Researcher: The target is an HTH cro/C1-type domain-containing protein from Clostridia.

Target sequence: MNLKFIPERLTLLRTQTGISAKDMSLSLGQKDTFIEEIEQKRLTPCMEDFLSICEFFKITPGEFFDEKNLNPTLLNQLLQKLIPLSGTALEDLLTHLSEVRDSIKKENEGFY

Starting minibinder: MSEEEKKEEKIEEVLDEMIDIVKEYKELLDKYGGNPSLEERQEVIKEMSSSFEKLINKLLEEQ

A model of the two together, with the target as the first chain:
Amino acid sequence: MNLKFIPERLTLLRTQTGISAKDMSLSLGQKDTFIEEIEQKRLTPCMEDFLSICEFFKITPGEFFDEKNLNPTLLNQLLQKLIPLSGTALEDLLTHLSEVRDSIKKENEGFY
Amino acid sequence: MSEEEKKEEKIEEVLDEMIDIVKEYKELLDKYGGNPSLEERQEVIKEMSSSFEKLINKLLEEQ
């Protein structure tokens, strides 16, 4: 992990939400350039500010640093819906997903 | 290939990955018997981390 990770990771996660750097700075109760300065490597956040950034994204610090997880917010939303499903519900879900996939394949192949 | 056809091909690939994930989750849960606890379900999810990584990467892929 290098010194560029935090700025680049912050930009990735912020742009996935669609919020501007200015608006995110204001949401954190900071000066309106706060996030931009971090992303441009002009400011290194203290630990308290870093934890506030993680709370803004509703992720843990571990999820912030997990570079293999390109969108922890999306993954957490998916898991929240998947984890509680019963075996019967999972089987029903498989059936529906397969039907949608087969419908798309049939449309792409045409009627030749 | 048109932009519409490329978009539909990506949706198809994402659906295949989702199907694989749901199958894997169900298969691993079946090892715990009829009613796995929340902790057991979360442990299964940790074992499937590469599968979820693959799905997220596919969803974020630009063509």

Modeller: All structures and binding effects here are computed by a model rather than measured.

Researcher: What happens with histidine in place of the binder's Ile56? That isoleucine, on helix 2, rests against the target's Leu70, Asn71, Leu74 and Leu75.

Modeller: The change is predicted to diminish binding sharply, so the starting design remains the parent. The model cannot place this mutant reliably, which leaves its contacts unknown. A polar ring is probably a poor substitute for a branched hydrocarbon among those leucines.

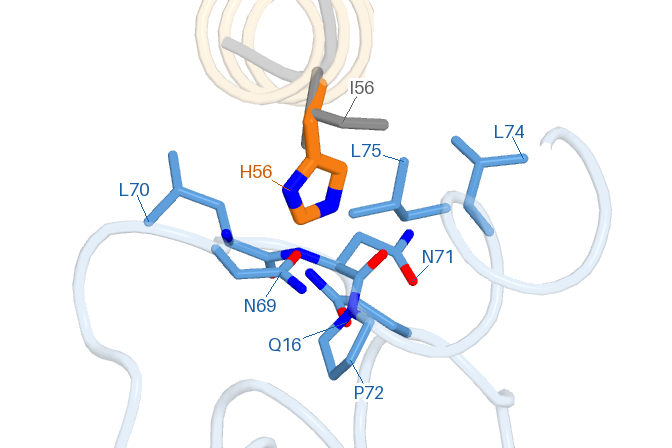
Histidine in place of Ile56, overlaid on the parent's pose near target Leu70, Asn71, Leu74 and Leu75, with the old side chain gray, the new one orange and target residues blue. These views use one predicted model apiece and draw its polar contacts as dashes; the description keeps to bonds found in a majority of the models.

Researcher: And arginine in place of Phe52? Its ring, also on helix 2, lies against target Leu75, Leu78, Leu79 and Leu82.

Modeller: That mutant is far less likely to bind, by the model, and is set aside. No dependable pose emerges. Arginine would presumably bury a charge among leucines that cannot compensate for the water it loses.

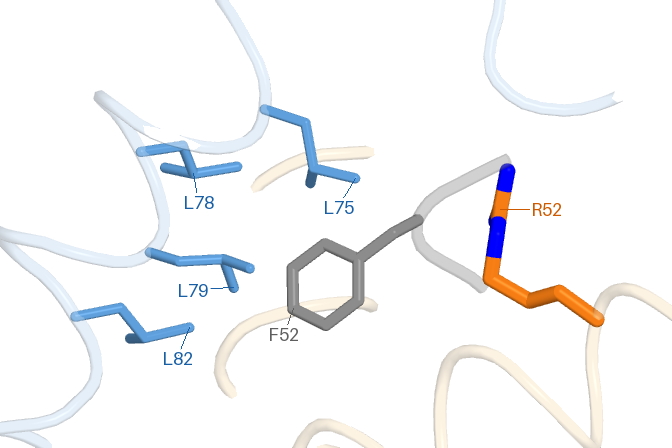
Arginine in place of Phe52, overlaid on the parent's pose beside target Leu75, Leu78, Leu79 and Leu82.

Researcher: On helix 1, binder Leu15 touches target Val100 and Arg101. What about isoleucine in its place?

Modeller: Predicted binding is essentially unchanged, and the parent stays. Isoleucine meets the same target residues, while binder Glu12 shifts from target Lys105 to Ile104 and binder Glu8 reaches target Asn108. The site seems to accept either shape at this size.

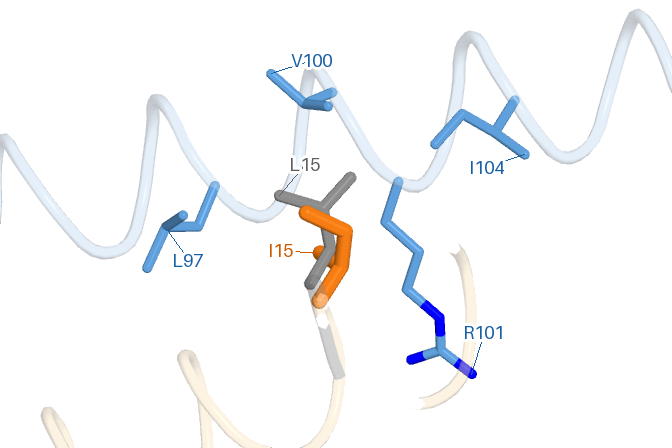
Isoleucine in place of Leu15, with target Leu97, Val100, Arg101 and Ile104.

Researcher: How does leucine in place of Ile45 fare? The isoleucine sits on binder helix 2, against target Leu79 and Ile83.

Modeller: It is predicted to diminish binding, so Ile45 is kept. Leucine reaches the same partners, but binder Tyr25 loses its contact with target Ile83, including a backbone hydrogen bond, and binder Ile56 leaves target Leu75. Moving the side chain's branch may alter how the helices sit.

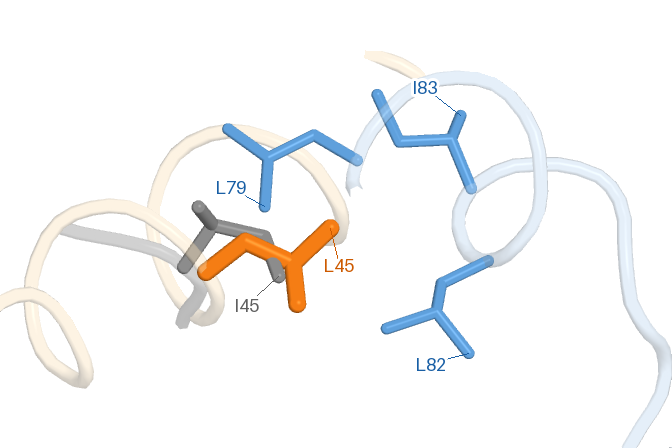
Leucine in place of Ile45, with target Leu79, Leu82 and Ile83.

Researcher: Near the end of that helix, Leu60 contacts Leu70 in a target loop. Does valine in place of Leu60 matter?

Modeller: By the model, this mutant is about as likely to bind as the parent, which is retained. Valine still touches target Leu70, so a shorter nonpolar side chain appears sufficient at this edge.

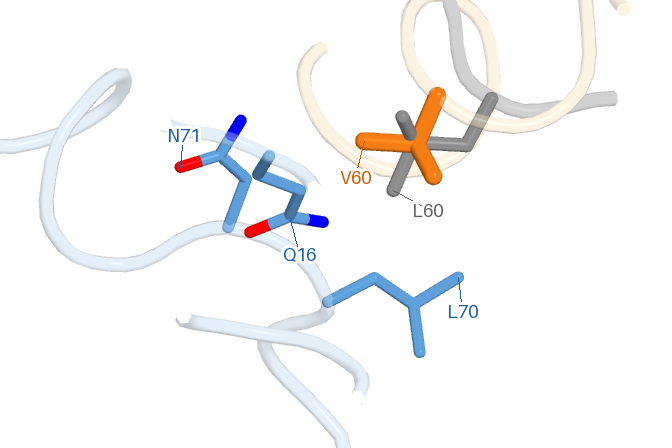
Valine in place of Leu60, with target Gln16, Leu70 and Asn71.

Researcher: What about phenylalanine in place of Leu38, a helix 2 residue that only grazes target Ile83?

Modeller: The change is predicted to diminish binding greatly and is dropped. The ring makes fuller contact with target Ile83, while binder Ile56 loses target Leu75 and binder Glu12 trades target Lys105 for Ile104. These shifts hardly explain so large a loss. The extra bulk might disturb the binder's own packing.

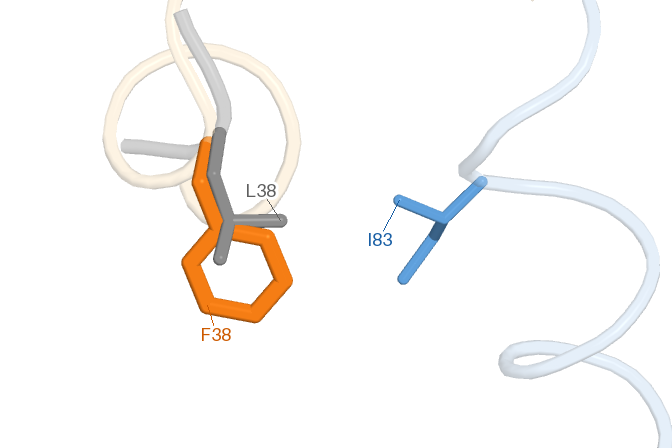
Phenylalanine in place of Leu38, beside target Ile83.

Researcher: Leu55, also on binder helix 2, makes only glancing contact with target Leu78. What does alanine in its place do?

Modeller: It makes the mutant much less likely to bind, by the model, and the leucine stays. There is no trustworthy pose to inspect. Since Leu55 offers the target so little, it may serve mainly to hold the binder's helices together, where alanine would leave a cavity.

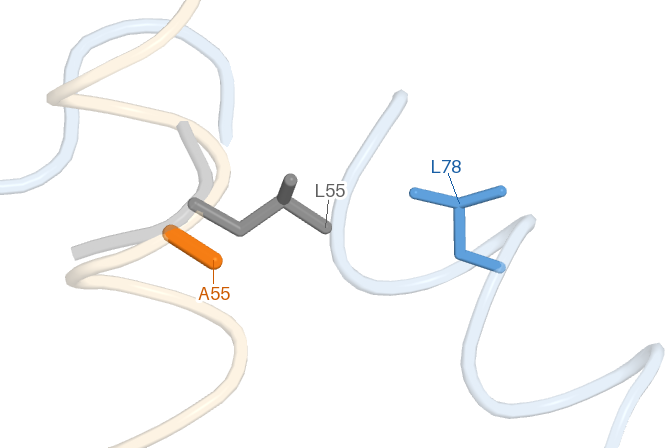
Alanine in place of Leu55, with target Leu78.

Researcher: And glutamate in place of that same Leu55, at the fringe of target Leu78?

Modeller: This too is predicted to diminish binding severely, again without a reliable pose, and the parent stands. Glutamate is longer than alanine but charged. Together the mutants suggest that this position needs both bulk and nonpolar character.

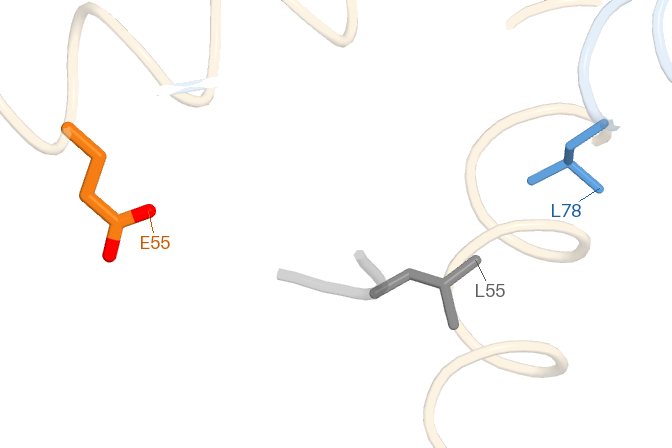
Glutamate in place of Leu55, overlaid on the parent's pose near target Leu78.

Researcher: On helix 1, Val22 nestles against target Leu90, Leu93 and Leu94. How about threonine in place of Val22?

Modeller: The model makes that mutant less likely to bind, so it is not carried forward. Threonine keeps target Leu93 and Leu94 but loses Leu90, and binder Glu8 and Glu12 pick up target Asn108 and Ile104, respectively. Threonine resembles valine in shape, so the likely cost is a hydroxyl in an oily patch.

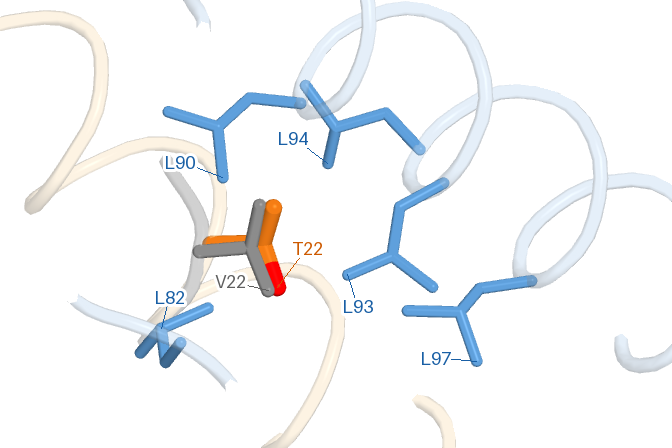
Threonine in place of Val22, with target Leu82, Leu90, Leu93, Leu94 and Leu97.

Researcher: What about phenylalanine in place of Ile45, the binder residue lying on target Leu79 and Ile83?

Modeller: It is predicted to diminish binding, and the parent is unchanged. The ring leaves Ile83 and spreads across target Leu75, Leu78, Leu79 and Leu82. Binder Gln42 and Glu53 gain contacts, but binder Val22 loses target Leu90 and Leu93, and binder Tyr25 loses target Leu82. With leucine also disfavored, isoleucine's particular shape seems to suit this spot.

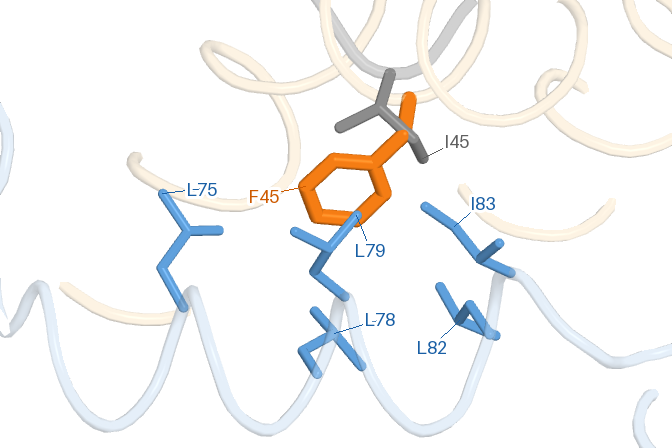
Phenylalanine in place of Ile45, with target Leu75, Leu78, Leu79, Leu82 and Ile83.

Researcher: Binder Leu59, late in helix 2, just brushes target Leu74. What happens with valine in its place?

Modeller: Predicted binding holds about level, so the parent stays. Valine brushes target Leu74 too, and binder Glu12 again moves from target Lys105 to Ile104. This position apparently tolerates a smaller nonpolar residue.

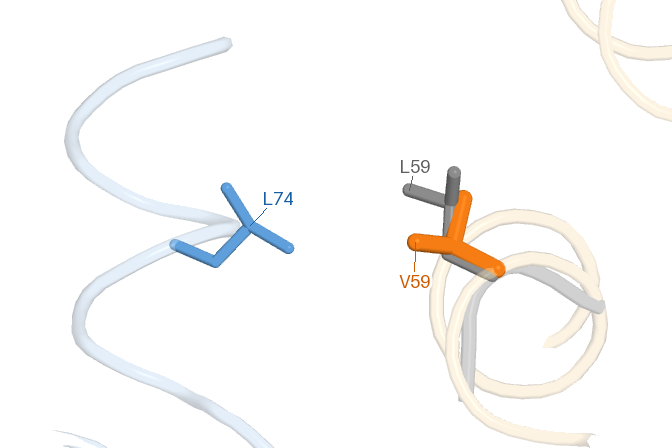
Valine in place of Leu59, beside target Leu74.

Researcher: Early in helix 1, Glu8 sits near the similarly charged target Glu107. What does lysine in place of Glu8 do?

Modeller: The mutant is neither clearly more nor less likely to bind, by the model, and is not adopted. Lysine only skims target Ile104, Glu107 and Asn108, with the same shift of binder Glu12. The original repulsion probably costs little, perhaps because water screens it.

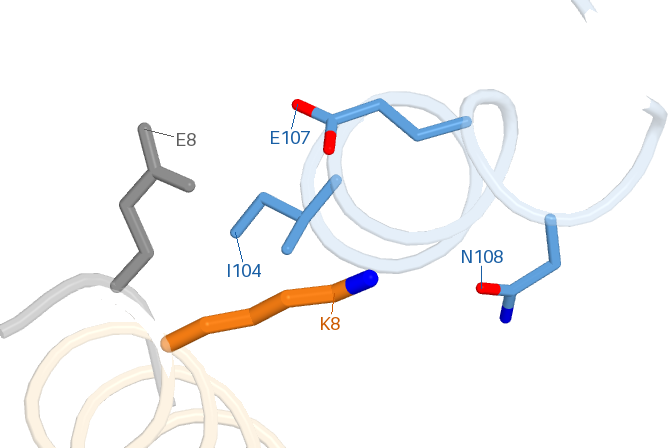
Lysine in place of Glu8, with target Ile104, Glu107 and Asn108.

Researcher: And lysine in place of Ser49? That serine, on binder helix 2, has no consistent partner on the target.

Modeller: This change is predicted to boost binding, and the mutant becomes the parent. Lys49 forms a salt bridge with target Glu63 and lies along target Leu75 and Leu79. Binder Glu53 gains target Leu75 and Asn69, hydrogen bonding to the latter's backbone, although binder Val22 and Tyr25 lose some leucine contacts. Lysine probably suits the site because its hydrocarbon stem covers leucines while its charged tip reaches the acid.

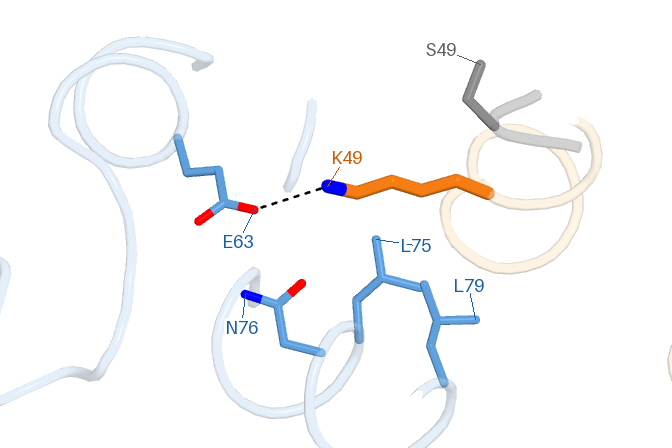
Lysine in place of Ser49, with target Glu63, Leu75, Asn76 and Leu79.

Researcher: With Lys49 present, what about tyrosine in place of Leu15, which contacts target Val100 and Arg101?

Modeller: By the model, that mutant is more likely to bind, and it takes over as parent. Tyrosine keeps both partners and adds target Leu97 and Ile104. Binder Met48 gains target Leu79 and Leu82, while binder Ile45 loses Leu79 and binder Arg41 loses its hydrogen bonds to the target backbone. The broad ring likely covers more of the target helix than leucine or isoleucine can.

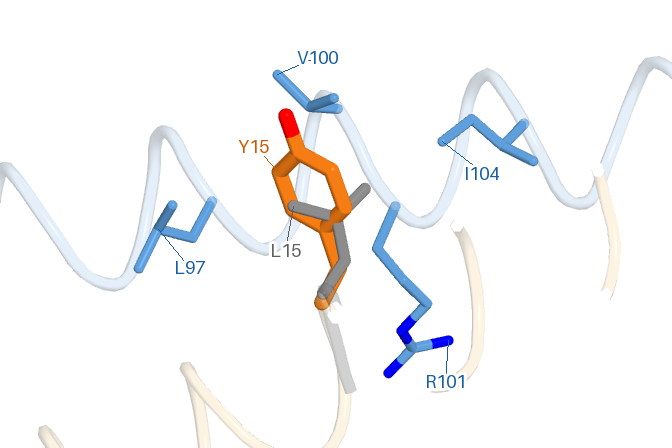
Tyrosine in place of Leu15, with target Leu97, Val100, Arg101 and Ile104.

Researcher: How about glutamine in place of Glu5, near the start of binder helix 1, where it has no lasting target contact?

Modeller: Predicted binding scarcely moves, so Glu5 remains. Glutamine comes just within reach of target Asn108. The position is probably too peripheral for its charge to matter.

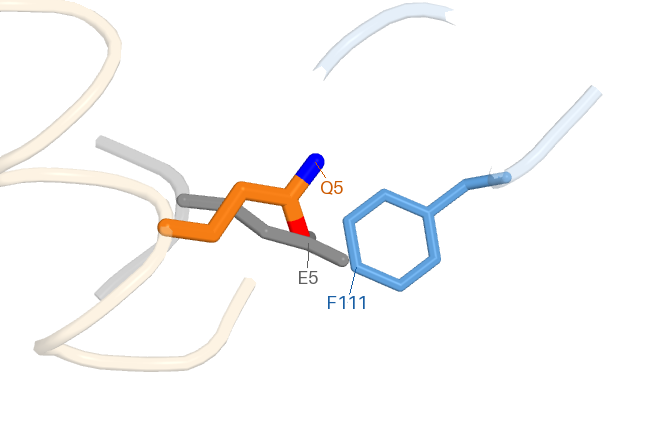
Glutamine in place of Glu5, with target Phe111.

Researcher: In this parent, binder Glu8 still lies near target Glu107. What does lysine in place of Glu8 do here?

Modeller: It leaves predicted binding much the same, and the parent is kept. This time lysine forms a salt bridge with target Glu107 and rests on Asn108. An exposed ion pair may gain little over each charge's interactions with water.

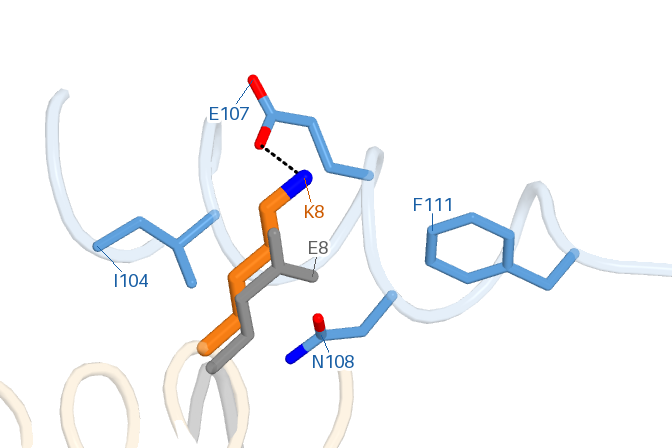
Lysine in place of Glu8, with target Ile104, Glu107, Asn108 and Phe111.

Researcher: Which design comes out best overall?

Modeller: The one with lysine in place of Ser49 and tyrosine in place of Leu15. It is far more likely to bind than the starting design, by the model, and its interface is predicted with confidence.

Its sequence: MSEEEKKEEKIEEVYDEMIDIVKEYKELLDKYGGNPSLEERQEVIKEMKSSFEKLINKLLEEQ

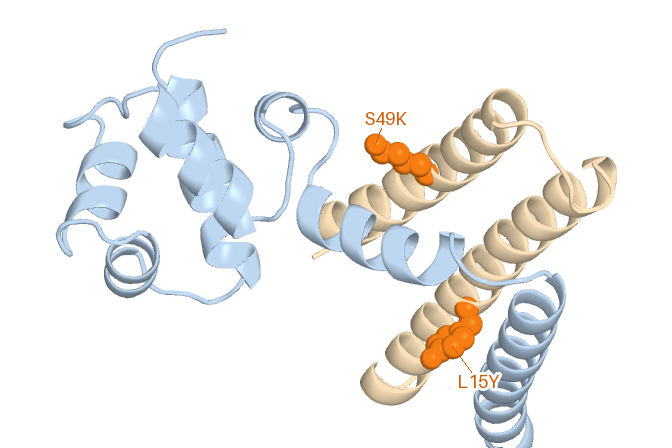
The whole final complex, with the target pale blue, the binder pale orange and the changed side chains, Tyr15 and Lys49, as orange spheres.

Researcher: What does this target want from a binder?

Modeller: The predictions favor nonpolar side chains along its leucine-rich helices. On binder helix 2, that means phenylalanine at 52 against target Leu78 and Leu82, isoleucine at 56 against Leu74 and Leu75, and isoleucine at 45 by Ile83. Lysine at 49 adds both packing and a salt bridge to target Glu63.

On helix 1, they favor valine at 22 by target Leu94 and a broad tyrosine ring at 15, spanning target Leu97 to Ile104. Binder Asp16 and Lys26 form modelled salt bridges with target Arg101 and Glu91, though no mutant tests their value.

The predictions argue against polar or charged replacements at binder positions 22, 52 and 56, and against leucine or phenylalanine at 45. They also favor keeping Leu38 and Leu55, despite their slight contact with the target. Valine at 59 or 60 is tolerated, and altering the charge at 5 or 8 brings no clear predicted gain.